Target, an alpha/beta hydrolase from Thermus: MRRAGYLHLYGLNLVFDRVGKGPPVLLVAEEASRWPEALPEGYAFYLLDLPGYGRTEGPRMAPEELAHFVAGFAVMMNLGAPWVLLRGLGLALGPHLEALGLRALPAEGVEVAEVLSSKLSYGNIDLGGNL

Starting nanobody (VHH): QGQLVESGGGLVQPGGSLRLSCADAGDISVLDTLAWYRQAPGKERELVARILGDMLIMYADFVKGRFTISRDNAKSTLYLQMNSLKPEDTAMYYCARIELDVALMRYKDYWGQGTRVTVSA

In silico complex, binder last:
Amino acid sequence: MRRAGYLHLYGLNLVFDRVGKGPPVLLVAEEASRWPEALPEGYAFYLLDLPGYGRTEGPRMAPEELAHFVAGFAVMMNLGAPWVLLRGLGLALGPHLEALGLRALPAEGVEVAEVLSSKLSYGNIDLGGNL
Amino acid sequence: QGQLVESGGGLVQPGGSLRLSCADAGDISVLDTLAWYRQAPGKERELVARILGDMLIMYADFVKGRFTISRDNAKSTLYLQMNSLKPEDTAMYYCARIELDVALMRYKDYWGQGTRVTVSA
């Protein structure tokens, strides 16, 4: 079940949805409603309304500033360096997010579960004493 | 709203180490990006490293693991640990604090005066 959250960030009141438990993952498009209702278990998803979109009032900013806003969200929410999945407008943020130290993946036209299983399986393929 | 003051530069032999510090008399927000830039004579200023919060760090490709950026928010201080120094690292090193001003839809940046690093035999 998704729950709305609010965060004062860079002088704006960011609105986001949160769902699930586990490692944090940011879902970044124009707004949270662009993502499917059904999301995989095992993660804590944060679905952002970017400034100027959805429930977050503010100016519409260039991709570089939007990426900085997303990075600031991760900092203020104490999420470390979470994976960031991108759709729609969010696709333009990718290079800027990586320049800020975040890991970003396109997820347009691909199931969220599929993107995460392919990337996180590299981190979990090492079976420890098996090799 | 303080003044950024760099320190720790000097003359060092190739392979040596220096630790640069940058202090701000004002409080630094965890949401400000802090960065080190450098400028060699006749060259354009270039990014060395930047840090947002404690964990979001980026290094320029030329650093190749030799430098480590860090910040101490309680002391409003930025650091750059420089190891394995090369003559090519000779430059004026500047710290910067970069504030995103969403109301104006722009970045505001604040710069120190710089500290000189000279790497020569």
């Amino acid at each position: 079940m998704r729950r709305a959250g609010y965060l004062h960030l860079y002088g704006l009141n960011l609105v986001f949805d949160r769902v699930g438990k586990g490692p944090p993952v940011l879902l970044v498009a124009e707004e949270a409603s662009r993502w499917p209702e059904a999301l995989p278990e095992g993660y804590a998803f944060y679905l952002l309304d970017l400034p100027g979109y959805g429930r977050t009032e503010g100016p519409r900013m260039a991709p570089e500033e939007l990426a900085h806003f997303v990075a600031g969200f991760a900092v203020m929410m104490n999420l470390g360096a979470p994976w960031v999945l991108l759709r729609g407008l969010g696709l333009a943020l990718g290079p800027h997010l990586e320049a800020l130290g975040l890991r970003a993946l396109p997820a347009e036209g691909v199931e969220v579960a599929e993107v995460l299983s392919s990337k996180l399986s590299y981190g979990n393929i090492d079976l420890g004493g098996n090799l | 709203q303080g003044q950024l003051v760099e320190s720790g530069g000097g003359l060092v032999q190739p392979g040596g180490s220096l630790r640069l510090s940058c202090a701000d008399a004002g409080d630094i927000s965890v949401l400000d990006t802090l960065a080190w830039y450098r400028q060699a004579p006749g060259k354009e200023r270039e990014l060395v490293a930047r840090i947002l919060g404690d964990m979001l760090i980026m290094y320029a490709d030329f650093v190749k693991g030799r430098f480590t950026i860090s910040r101490d928010n309680a002391k409003s201080t930025l650091y750059l640990q420089m190891n394995s120094l090369k003559p090519e690292d000779t430059a004026m090193y500047y710290c910067a604090r970069i504030e995103l001003d969403v109301a104006l839809m722009r970045y505001k940046d604040y710069w120190g005066q710089g500290t000189r690093v000279t790497v020569s035999a």

The site is largely helical, spanning target Glu64 to Met76 and Glu98 to Leu100, with strand and loop residues such as Leu9, Tyr10, Leu12, Pro59 and Met61 alongside. Numbering is sequential along each chain and follows no antibody scheme. All structures and outcomes here are computed rather than measured, so they may be mistaken.

The first trial changes binder Tyr107 to Leu in CDR3, and the modelled interface improves greatly. Tyrosine hydrogen-bonds to target His68 and the Glu64 backbone. Leucine gives up those bonds but still lies against Glu64, Glu65 and His68, while binder Arg50 gains a hydrogen bond to the target Ala99 backbone. The smaller side chain may let the nanobody settle more comfortably. Leu107 is kept.

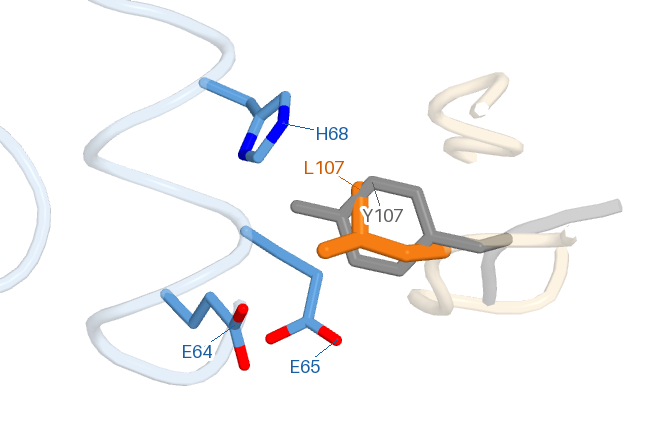
Binder Tyr107 to Leu, with the old side chain gray, the new one orange, and target Glu64, Glu65 and His68 blue. Throughout, dashed lines are the polar contacts of just the one model drawn; a bond that most other predictions lack is treated as absent in the text.

Met58 to Val in CDR2, together with Met105 to Gly in CDR3, is predicted to bind better. Met58 only grazes target Glu98, Ala99 and Gly101, whereas valine rests on target Leu100. Gly105 gives up methionine's packing against target Pro59 and Met61. Either substitution could be responsible, and both carry forward.

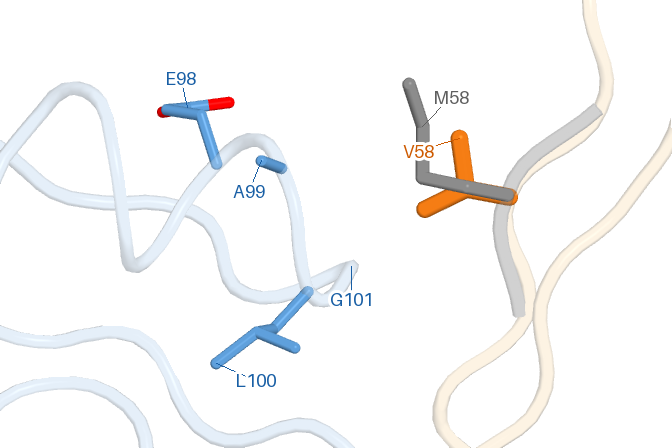
Binder Met58 to Val beside target Glu98, Ala99, Leu100 and Gly101.

Val102 to Trp in CDR3 ranks worse. Valine bridges target Tyr10, Leu12, Pro59 and Met61. Tryptophan trades Pro59 and Met61 for Gly11, and binder Leu100 loses target His68, suggesting that the bulky ring displaces the loop.

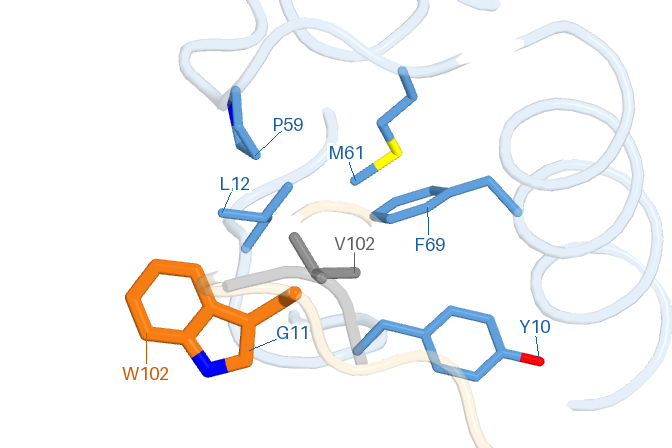
Binder Val102 to Trp near target Tyr10, Gly11, Leu12, Pro59 and Met61.

Pairing binder Val58 to Ile with Leu100 to Ile in CDR3 is strongly disfavored by the calculation. In the best design so far, this leucine sits among target Tyr10, Glu65, His68 and Phe69. The variant cannot be placed reliably, so there are no new contacts to explain the result.

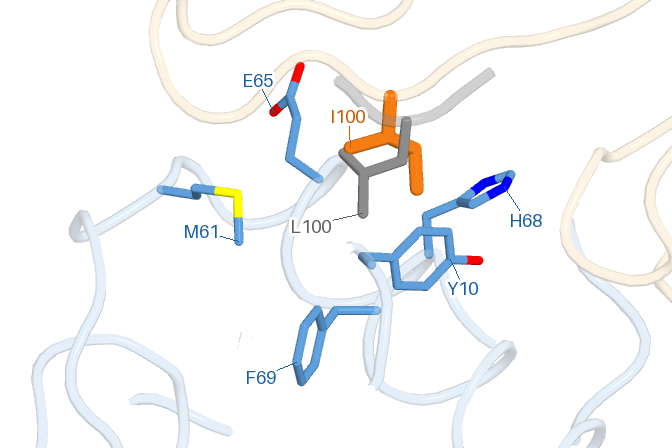
Binder Leu100 to Ile, overlaid on the earlier pose, with target Tyr10, His68 and Phe69.

Binder Val58 to Tyr with Leu100 to Val also ranks far worse. Again no dependable binding pose emerges. Both replacements at 100 branch next to the backbone and may fit poorly, but position 58 changes each time too.

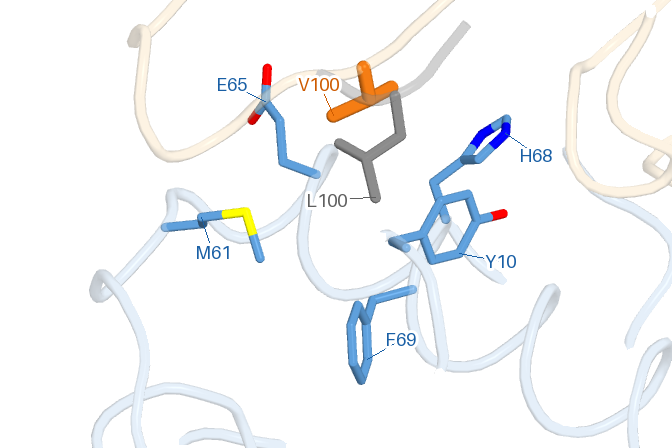
Binder Leu100 to Val, overlaid on the earlier pose, with target Tyr10, His68 and Phe69.

Val102 to Ala plus Arg106 to Tyr, both in CDR3, leaves the ranking about level. Alanine keeps target Tyr10 and Leu12 but loses Pro59 and Met61, hinting that those contacts are dispensable. Either residue at 106 merely brushes target Glu65. Neither substitution is kept.

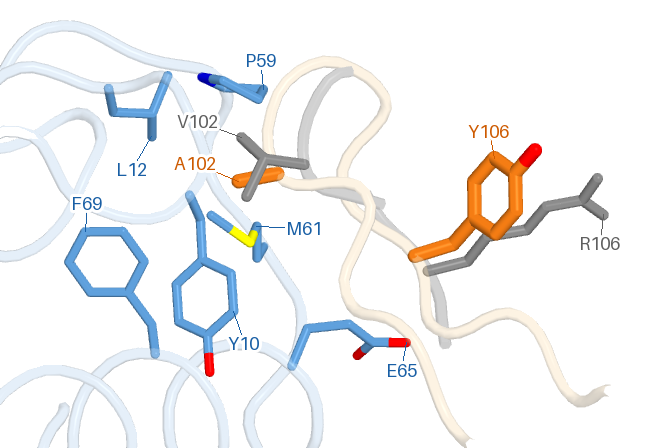
Binder Val102 to Ala and Arg106 to Tyr near target Tyr10, Leu12 and Glu65.

Leu52 to Phe in CDR2 with Leu104 to Pro in CDR3 gives a poorer predicted binder. Phenylalanine extends leucine's contact with target Ala71 to His68, Gly72, Val75 and Leu100. However, binder Leu31, Leu56 and Val58 lose target Val75, Ala71 and Leu100, respectively, so the ring may crowd its neighbors. Position 104 makes no lasting contact either way, though proline could alter the loop.

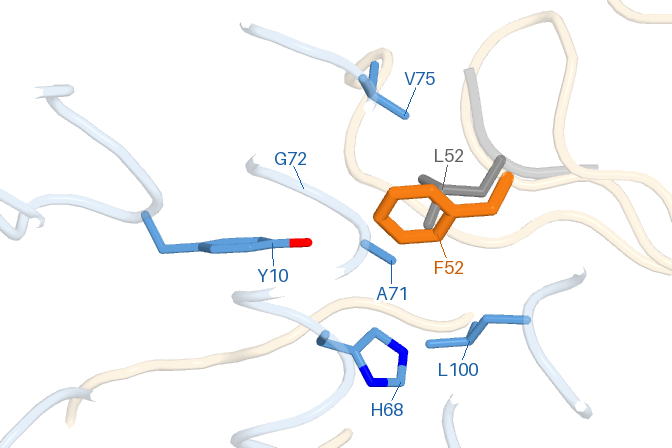
Binder Leu52 to Phe against target His68, Ala71, Gly72, Val75 and Leu100.

With Leu31 to Tyr in CDR1, the modelled interface deteriorates. Both residues touch target Leu9, Tyr10 and Met76 and make a backbone hydrogen bond to Tyr10. Only leucine also packs against Gly72 and Val75, so its shape probably suits this helix surface better than a flat ring.

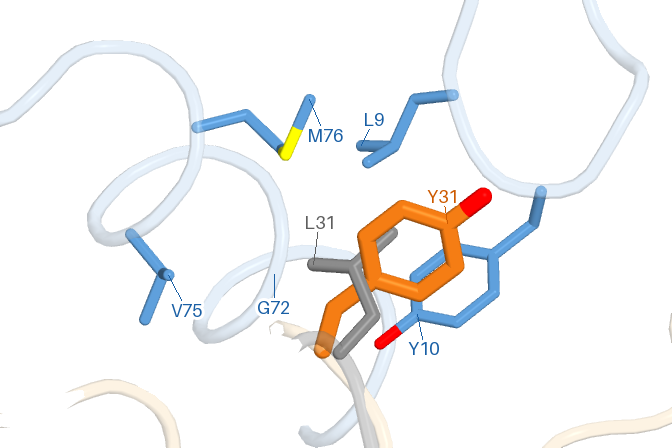
Binder Leu31 to Tyr among target Leu9, Tyr10, Gly72, Val75 and Met76.

Met55 to Val in CDR2, combined with Val102 to Gly, is favored by the calculation. Position 55 stays against target Gly80. Gly102 exchanges valine's packing for a backbone-to-backbone hydrogen bond with target Tyr10, perhaps because glycine lets the main chain approach more closely. Neither substitution is tested alone, and both join the best design so far.

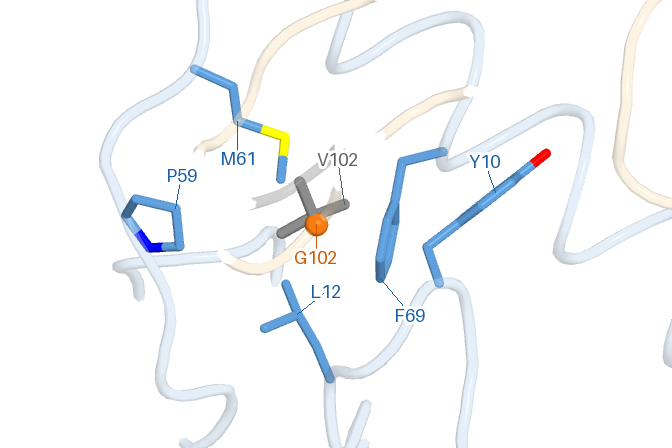
Binder Val102 to Gly near target Tyr10, Leu12, Pro59 and Met61.

Binder Leu31 to Phe with Leu100 to Pro is predicted to bind much worse. Phe31 keeps the backbone bond to target Tyr10 but loses Leu9 and Gly72. Pro100 holds target Tyr10 and His68 but loses Glu65 and Phe69. Thinner packing at either position could account for the drop.

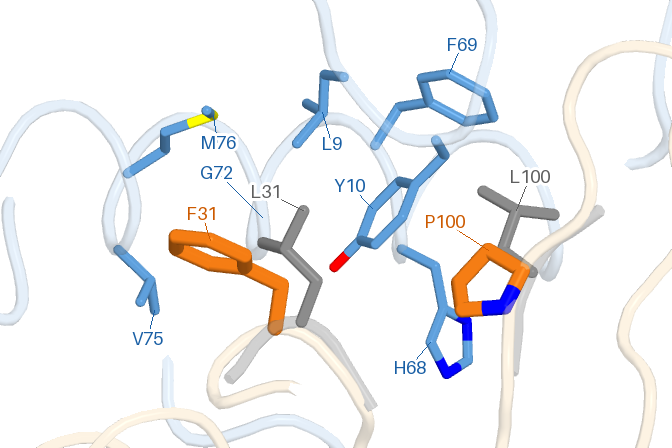
Binder Leu31 to Phe and Leu100 to Pro with target Leu9, Tyr10, Phe69 and Gly72.

Ala103 to Val and Arg106 to His in CDR3 make little difference to the ranking. Alanine skims target Tyr10, Leu12 and Pro59, while valine settles on Gly11. Histidine, like arginine, hardly reaches target Glu65. Both positions look peripheral, and the pair is not retained.

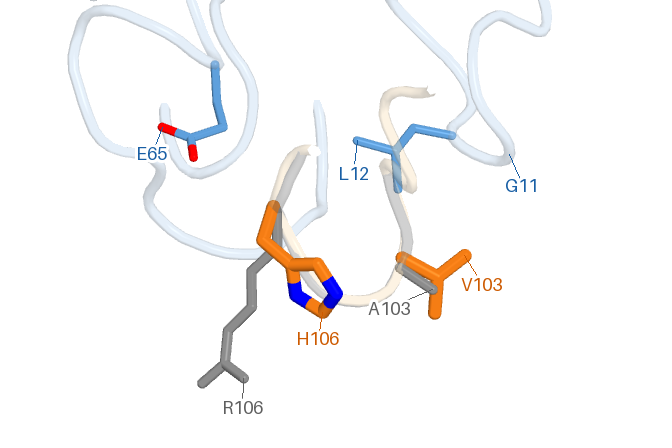
Binder Ala103 to Val and Arg106 to His near target Gly11, Leu12 and Glu65.

Gly102 to Trp with Arg106 to Tyr makes the modelled interface deteriorate sharply. Packing against target Tyr10, Gly11 and Leu12 replaces glycine's backbone bond, and binder Leu100 again loses target His68. Tyr106 only grazes target Glu65, so tryptophan, already disfavored alone, is the likelier cause.

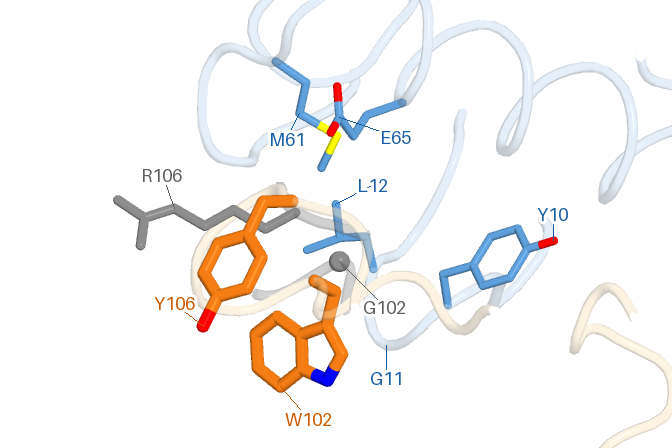
Binder Gly102 to Trp and Arg106 to Tyr near target Tyr10, Gly11, Leu12 and Glu65.

Thr33 to Ala in CDR1 ranks about the same. Threonine's hydrogen bond to target His68 disappears, but binder Leu31 gains a backbone bond to that histidine and binder Val30 presses against target Val75, which may compensate. Thr33 stays.

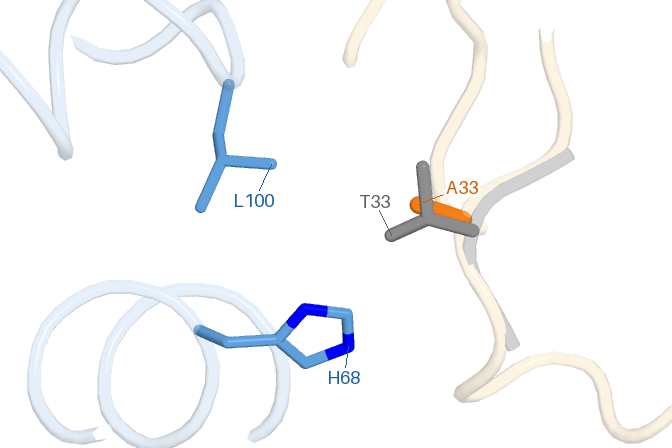
Binder Thr33 to Ala beside target His68 and Leu100.

Leu31 to Phe with Leu56 to Ile in CDR2 yields a far poorer predicted binder. Phe31 again loses target Leu9 and Gly72. Ile56 keeps target Leu102 but exchanges Val75 and Ala81 for Gly101. Both shifts may contribute.

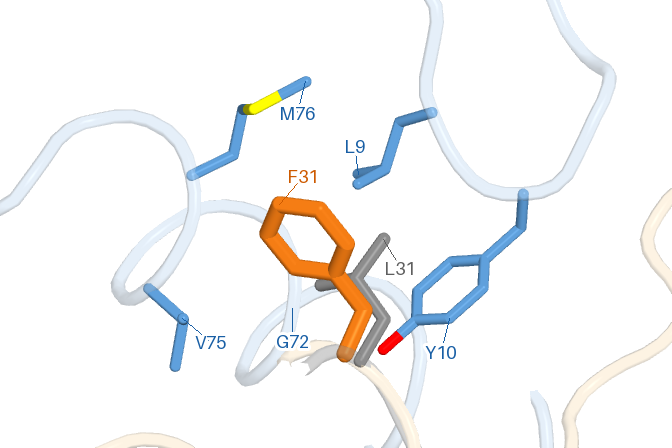
Binder Leu31 to Phe among target Leu9, Tyr10, Gly72, Val75 and Met76.

After Val30 to Ile in CDR1, predicted binding is essentially unchanged. Valine lightly touches target Val75 and Met76, and isoleucine sits more firmly on Val75 without evident benefit. Val30 remains.

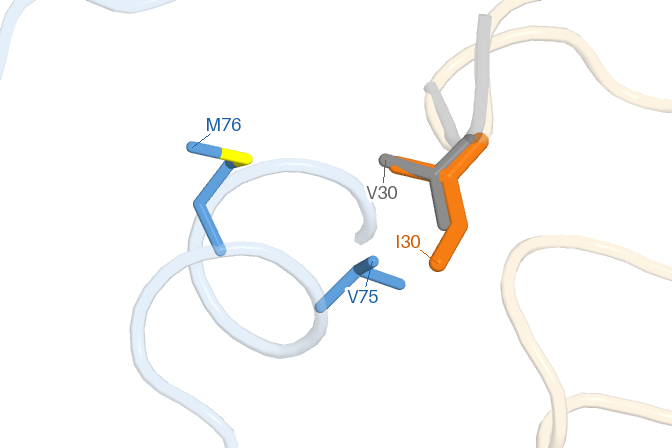
Binder Val30 to Ile beside target Val75 and Met76.

Leu56 to Val is predicted to bind worse. Like isoleucine, valine contacts target Gly101 and Leu102 and loses Val75 and Ala81. Binder Leu52 picks up target Val75, but apparently cannot make up for the lost reach.

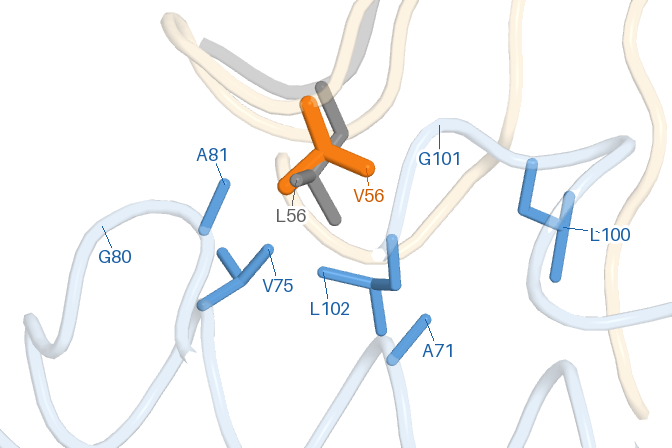
Binder Leu56 to Val near target Val75, Ala81, Gly101 and Leu102.

Binder Arg50 to Tyr in CDR2 with Leu100 to Phe ranks far worse. Tyrosine loses arginine's hydrogen bond to the target Ala99 backbone. Phenylalanine keeps leucine's partners and adds target Met61, so its contacts reveal no defect. The lost bond, crowding by the ring, or both could be responsible.

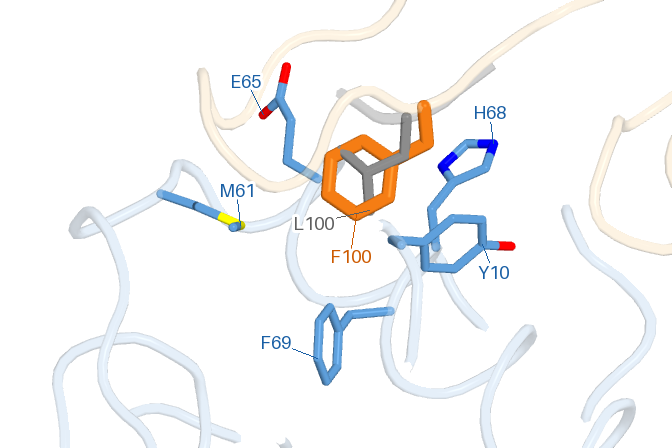
Binder Leu100 to Phe among target Tyr10, Met61, Glu65, His68 and Phe69.

The best design overall carries Met55 to Val, Met58 to Val, Val102 to Gly, Met105 to Gly and Tyr107 to Leu. It ranks far better than the start and has a confidently modelled interface.

Its sequence: QGQLVESGGGLVQPGGSLRLSCADAGDISVLDTLAWYRQAPGKERELVARILGDVLIVYADFVKGRFTISRDNAKSTLYLQMNSLKPEDTAMYYCARIELDGALGRLKDYWGQGTRVTVSA

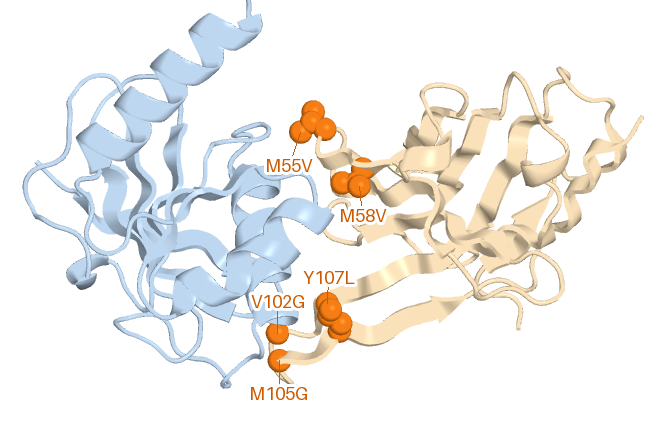
The final complex, with the target pale blue, the binder pale orange and side chains that differ from the start as orange spheres.

Against this target, the predictions favor an interface built on binder leucines. Leu31 spans target Leu9, Tyr10, Gly72, Val75 and Met76, and Leu56 reaches target Val75, Ala81 and Leu102. Leu107 lies along target Glu64, Glu65 and His68. Binder Leu100 fits among target Tyr10, Glu65, His68 and Phe69, although the evidence for its importance comes only from paired substitutions.

Around these, the calculation favors hydrogen bonds to the target backbone, from binder Arg50 to Ala99 and from binder Gly102 to Tyr10. It also favors designs with valine at binder positions 55 and 58 and glycine at 105, though their separate contributions are unresolved. Binder positions 30, 33, 103 and 106 appear tolerant of the changes tried.

The predictions argue against aromatic rings at binder position 31, tryptophan at 102 and beta-branched residues at 56, and more tentatively against phenylalanine at 52 or replacing Leu100. Extra contacts from a larger side chain are no sign of better predicted binding when its neighbors lose theirs.